Point mutations in a nanobody designed against a bacterial YCII-related domain-containing protein

Target sequence: MKYLALIYSAPDAGPQPDSPEFGPYMAVWQSITDTYTNDGVMVAGEALQPVETATSIRIRNGKTELTDGPFAETKEHLGGFYMFECDTLDDAIRYAKMIPTTEHGTVEVRPIMTFE

Starting nanobody, numbered sequentially along the chain: QVQLVESGGGLVQAGDSLRLSCAASGRLSSSDLMGWFRQALGKEREFVAVIFLSSGSTYYTDSVKGRFTISRDNAKNTVYLQMNSLKPEDTAVYYCARITGSSSGGGYFHFFKFYWGQGTQVTVSS

Co-folded model of the target and the binder:
Amino acid sequence: MKYLALIYSAPDAGPQPDSPEFGPYMAVWQSITDTYTNDGVMVAGEALQPVETATSIRIRNGKTELTDGPFAETKEHLGGFYMFECDTLDDAIRYAKMIPTTEHGTVEVRPIMTFE
Amino acid sequence: QVQLVESGGGLVQAGDSLRLSCAASGRLSSSDLMGWFRQALGKEREFVAVIFLSSGSTYYTDSVKGRFTISRDNAKNTVYLQMNSLKPEDTAVYYCARITGSSSGGGYFHFFKFYWGQGTQVTVSS
Repeated sequence: MKYLALIYSAPDAGPQPDSPEFGPYMAVWQSITDTYTNDGVMVAGEALQPVETATSIRIRNGKTELTDGPFAETKEHLGGFYMFECDTLDDAIRYAKMIPTTEHGTVEVRPIMTFE
Repeated sequence: QVQLVESGGGLVQAGDSLRLSCAASGRLSSSDLMGWFRQALGKEREFVAVIFLSSGSTYYTDSVKGRFTISRDNAKNTVYLQMNSLKPEDTAVYYCARITGSSSGGGYFHFFKFYWGQGTQVTVSS
């Protein structure tokens, strides 16, 4: 079954690029990507550009409305995702717990709808 | 789809210098990082050095600080690793990586995706 892991963090959470924590933090991301690939569970994963680059679109009464920024005003912003293919939700959660963002943000795991 | 070609590896003696090159094919974003990682036989791949394409800022693992220098040539779409005072423990396959990261205001990073080269062998004999 496929699971989407949505990765959310506050704008000022996580290590700064010029901090001593940056290298080790990046190395954890490299290590989990190697693990996911070796275990054969990685279907896809992408990083998103900063939330300020988002455009939100809605149509009301036949009128298109465009707004700069994300639709939801939240403290934590979507930064990227992984798509896992594994047997159970418990397996998907086990892989998602490895993501460093769980220590300073939130990872939402949701099964992808299938039709049989 | 991004292709990275490493070159410059080889067999050298302890104390020698070596310069690795990584040529990137395709378009690089100014928000990307480029870096070097290494994997010794029987060990996990480890971080060595990274450079931000936007600012030119660099970061190094502690074991190579003062000995290794990462640099770039934007005109050639190429990143270099100058390795001085090489030690036997520097023996590894060296991988170039293109790194795309998600950041928000203030430059905090929340996600990294890695695109790897094929690697180049560096062997340092005592």

All structures and binding outcomes described here were computed, and no experimental measurement supports them.

Carrying F112V in CDR3, the binder was predicted to bind worse than the starting design, which served as the first lead. Phe112 had rested against Phe22, Tyr25, Met26 and Trp29 of the target, whereas the valine variant could not be placed on the target reliably. Valine was probably too short to fill this largely aromatic site.

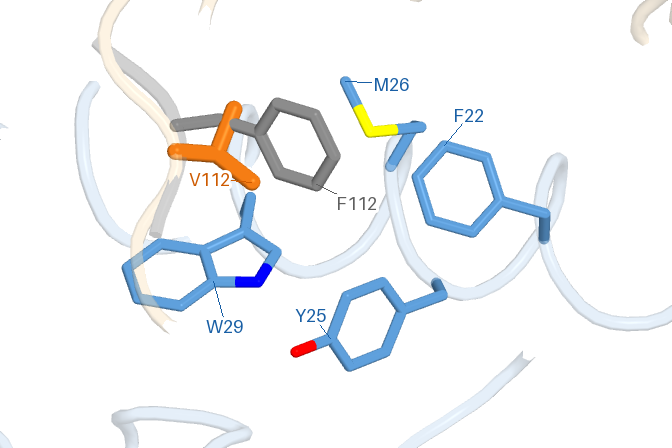
The F112V mutation near target Phe22, Tyr25, Met26 and Trp29, with the old side chain in gray, the new one in orange and target residues in blue. Dashes in these pictures mark polar contacts in a single prediction; the text goes by what most predictions agree on, which may be fewer bonds.

Between the current lead and the L33Y variant, neither was the better predicted binder. Leu33, in CDR1, contacted target Phe22, and tyrosine reached Met26 as well. Binder Phe111 gained a contact with Gly45, but binder Phe47 lost Met26 and Phe52 lost Pro17 and Phe22. The larger ring seemed to redistribute the packing without improving it, and leucine was retained.

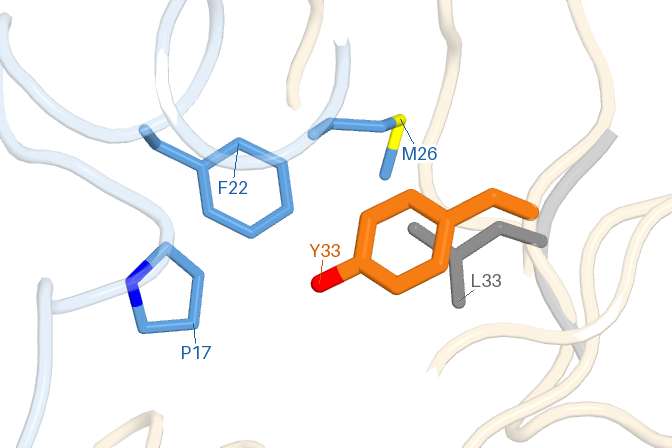
L33Y with target Pro17, Phe22 and Met26.

According to the model, F114Y likely diminished binding. Phe114, in CDR3, lay against Met26, Trp29 and Gln30 on a target helix, and no dependable complex was obtained with tyrosine. The added hydroxyl may have lacked room or a hydrogen-bonding partner on this closely packed surface.

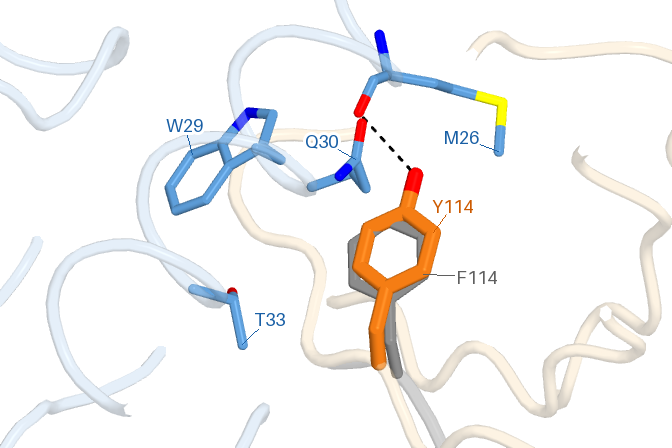
F114Y with target Met26, Trp29, Gln30 and Thr33.

When the binder carried I99V, its predicted affinity held steady. Ile99, in CDR3, only grazed target Met26, and valine, shorter by one carbon, made no persistent contact with the target. So marginal a contact apparently contributed little, and the lead was unchanged.

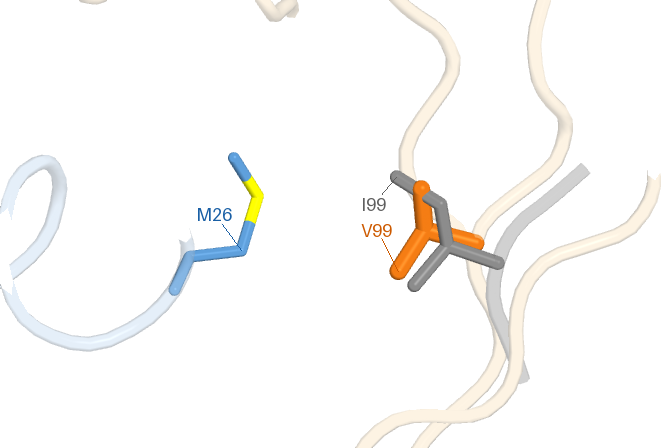
I99V with target Met26.

The model suggested that T100I left affinity where it was. Both threonine and isoleucine at this CDR3 position only brushed target Ala47, so the more hydrophobic side chain found little to cover. Hydrogen bonds from binder Ser104 to the Pro11 backbone and from binder His110 to Ser9 disappeared at no evident cost. The mutation was not kept.

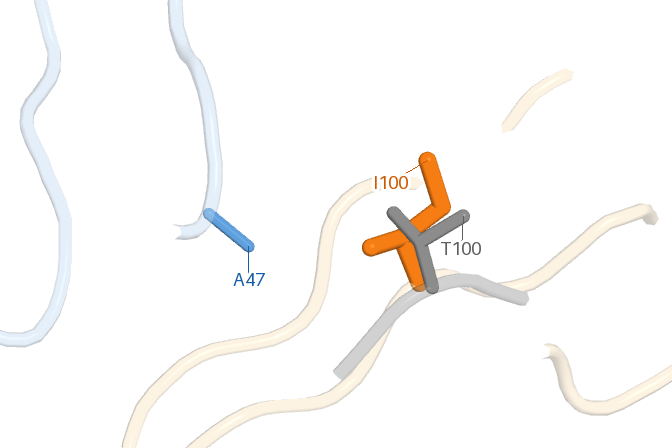
T100I with target Ala47.

With S102D, the binder was expected to bind like the current lead. Ser102, in CDR3, touched target Ala47 and Gly79 and hydrogen-bonded to the backbone of Leu48 and Gly79. Aspartate kept only the packing against Gly79, and the same Ser104 and His110 hydrogen bonds were lost as with T100I. These polar contacts therefore appeared dispensable, although the charge brought no benefit and serine stayed.

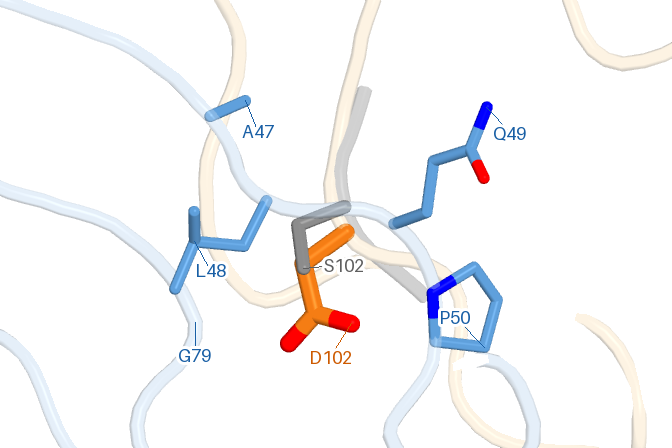
S102D with target Ala47, Leu48, Gln49, Pro50 and Gly79.

Compared with the current lead, the S104G variant was predicted to be neither better nor worse. Ser104, in CDR3, sat against target Pro11 and hydrogen-bonded to its backbone, while glycine scarcely reached that residue. This agreed with the earlier designs in which the bond had been lost without penalty. The lead again stood.

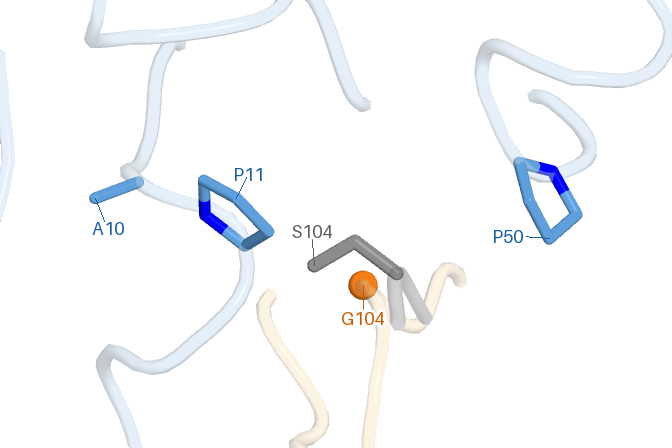
S104G with target Ala10, Pro11 and Pro50.

In the model, Y115F likely had no effect on binding. Tyr115, at the end of CDR3, made only a glancing contact with target Glu46, and phenylalanine made no lasting one. The hydroxyl appeared unimportant at this peripheral position, and the mutation was not adopted.

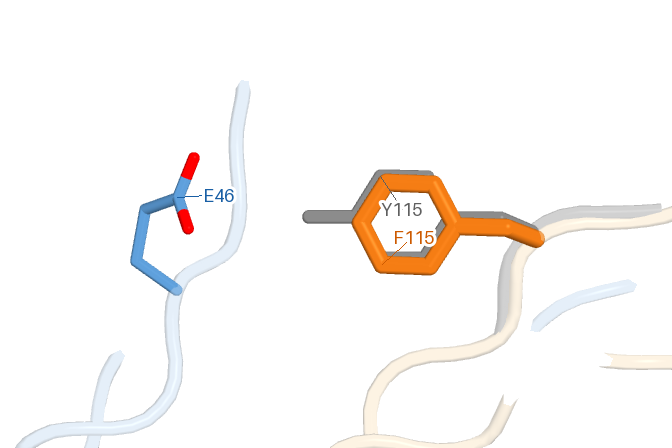
Y115F with target Glu46.

Once the binder carried V50A, its computed affinity rose. Valine and alanine at this CDR2 position both packed against target Met26, so the contacts did not account for the gain. One possibility is that the smaller side chain eased crowding around the methionine. The V50A variant became the current lead.

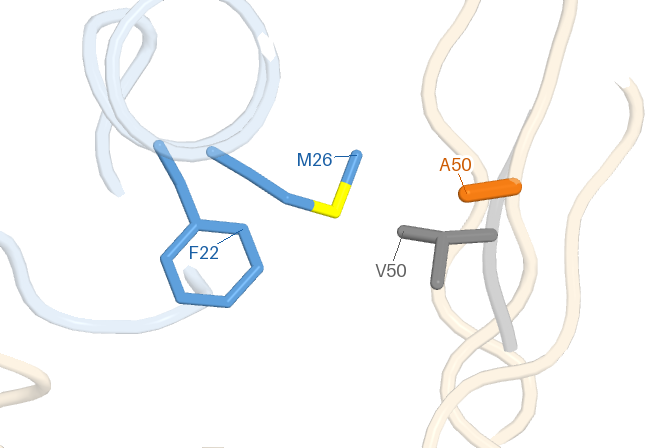
V50A with target Phe22 and Met26.

The model indicated that Y108P left affinity higher than before. In the current lead, Tyr108 of CDR3 contacted Pro11, Asp12, Ala13 and Gln16 in a target loop, whereas proline lay along the unbroken stretch from Asp12 to Gln16, including Gly14 and Pro15. Binder His110 gained a hydrogen bond to the Pro11 backbone as Ser104 lost its own, and binder Phe111 picked up Gly45 while Phe109 lost Pro17. The compact ring may have fitted the target loop more closely while stiffening the glycine-rich CDR3. Y108P was carried forward alongside V50A.

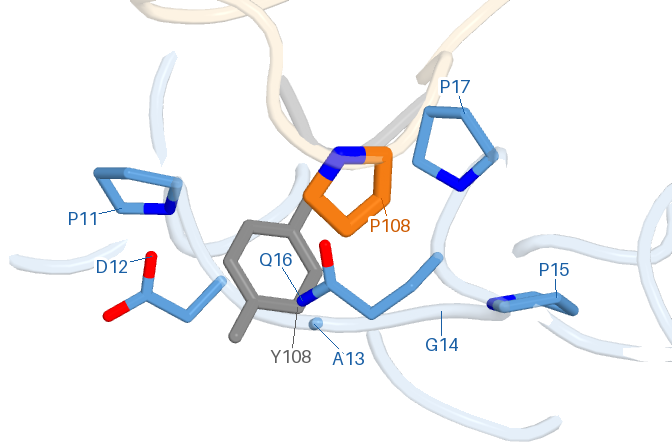
Y108P with the target loop from Pro11 to Pro17.

Bearing H110M, the binder was predicted to bind less well than the current lead. His110, in CDR3, packed against target Pro11 and hydrogen-bonded to its backbone. Methionine instead contacted Ser9 and Gly79 and formed a bond to Thr101 through its own backbone. Its flexible side chain cannot donate a hydrogen bond, which suggested that a polar ring suited this site better. Histidine was kept.

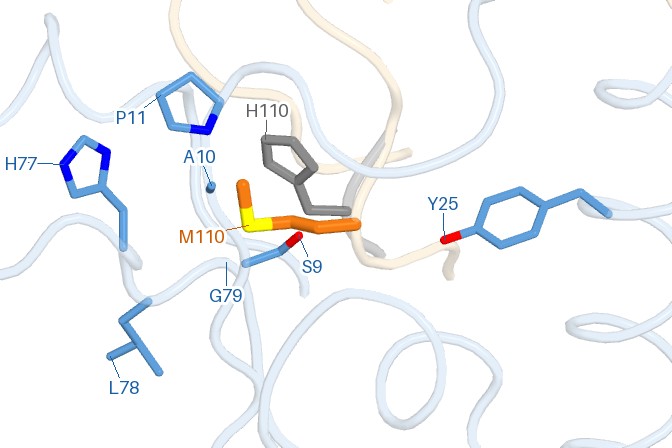
H110M with target Ser9, Ala10, Pro11, Tyr25 and His77 to Gly79.

Of the current lead and the Y59F variant, neither had the advantage in predicted binding. Tyr59, in CDR2, hydrogen-bonded to the backbone of target Pro17 and touched Pro17, Phe22 and Gly23. Phenylalanine retained only Phe22, and binder Ala50 lost its contact with Met26. Ring packing against Phe22 may have been sufficient here, but with nothing gained, tyrosine remained.

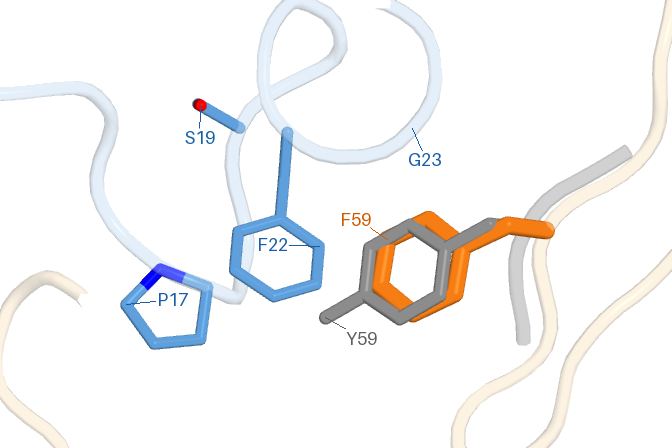
Y59F with target Pro17, Ser19, Phe22 and Gly23.

From the model's results, F52Y likely enhanced binding. Phe52, in CDR2, contacted target Pro17 and Phe22, while tyrosine contacted only Pro17 and formed no new hydrogen bond to the target. The contacts offered no explanation, although a hydroxyl might be favorable at a partly exposed position. F52Y joined V50A and Y108P in the current lead.

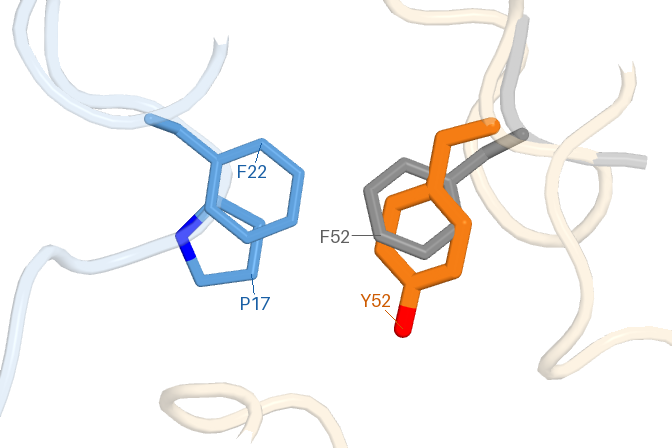
F52Y with target Pro17 and Phe22.

When S103M was introduced, predicted affinity fell sharply. Ser103, in CDR3, barely reached target Pro50, and methionine only skimmed Gln49 and Pro50. Elsewhere, binder Phe111 lost Phe81 and binder Arg45 lost its backbone hydrogen bond to Gln30, while binder Phe47, Ser104 and His110 gained contacts with Gly23, Pro11 and Ser9, respectively. The long hydrophobic side chain found no pocket and may have shifted the loop, though these small changes did not clearly explain so large a loss. The mutation was discarded.

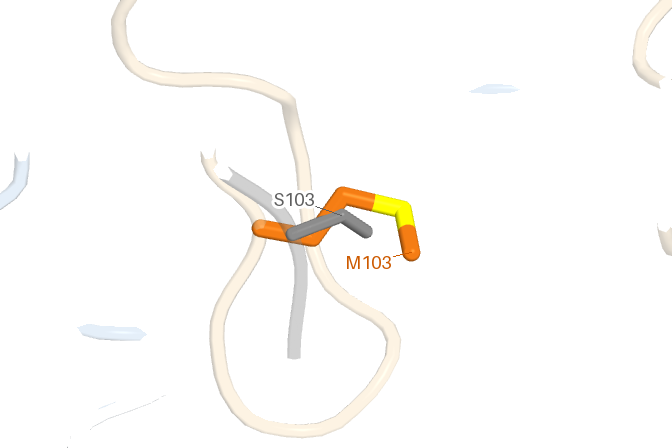
The S103M mutation, with no target residue near enough to be drawn.

The model suggested that L33T left affinity far lower than before. In the current lead, Leu33 of CDR1 only lightly touched target Phe22 and Met26, as did threonine. Binder Phe111 lost Gly45 and His110 gained Ser9, so direct contacts said little about the drop. Since tyrosine had been tolerated in the starting design, position 33 may need a bulky side chain to support the neighboring binder loops. Leucine was retained.

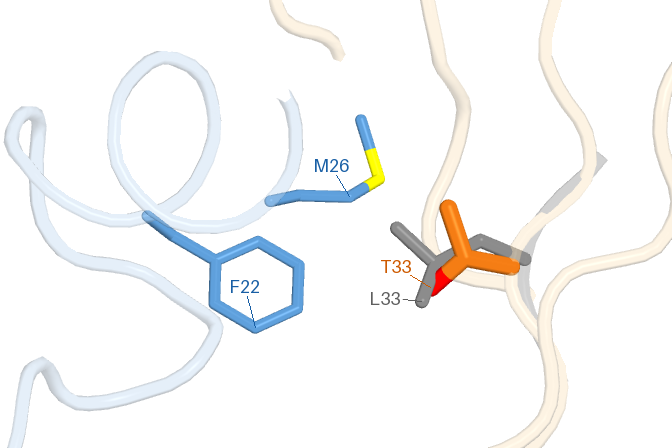
L33T with target Phe22 and Met26.

The best design overall combined V50A, F52Y and Y108P. It was predicted to bind far better than the starting nanobody, and its interface was modelled with confidence.

Final sequence: QVQLVESGGGLVQAGDSLRLSCAASGRLSSSDLMGWFRQALGKEREFVAAIYLSSGSTYYTDSVKGRFTISRDNAKNTVYLQMNSLKPEDTAVYYCARITGSSSGGGPFHFFKFYWGQGTQVTVSS

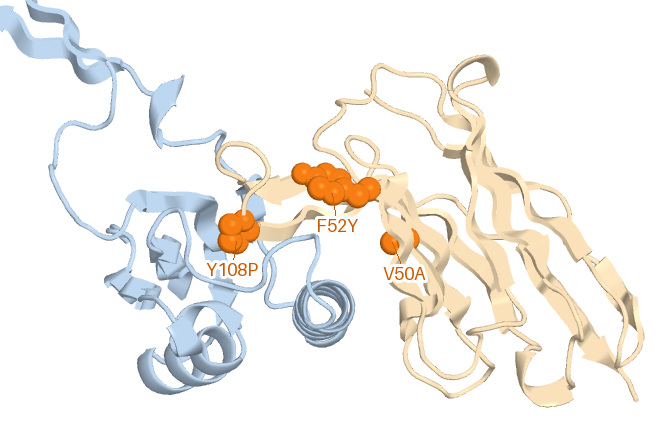
The whole final complex, with the target in pale blue, the binder in pale orange and the side chains that differ from the start as orange spheres.

Taken together, the predictions favored a binder built around hydrophobic aromatic residues in CDR3. Phe112 and Phe114 covered the target helix bearing Phe22, Tyr25, Met26 and Trp29, and neither a smaller residue at 112 nor a hydroxyl at 114 was tolerated. Binder Phe111 lay between Trp29 and the target strands carrying Ile7, Gly45 to Ala47 and Gly80 to Tyr82. Binder Lys113 and Arg45 formed salt bridges with Glu46 and Asp34, respectively, and framework residues Phe37, Phe47 and Trp116 added packing against the helix. Positions 111 and 113 and these framework residues were never varied, so their importance was inferred from contacts alone.

Around this core, the predictions favored a small side chain at binder position 50 beside Met26, tyrosine at 52 beside Pro17, proline at 108 along the Asp12 to Gln16 loop, and histidine at 110 beside Pro11. Either phenylalanine or tyrosine served at 59, and the mutations tried at 99, 100, 102, 104 and 115 made little difference. The predictions argued against methionine at 110 and, most strongly, against replacing the small Ser103 with methionine or the bulky Leu33 with threonine, even though both positions made little direct contact with the target.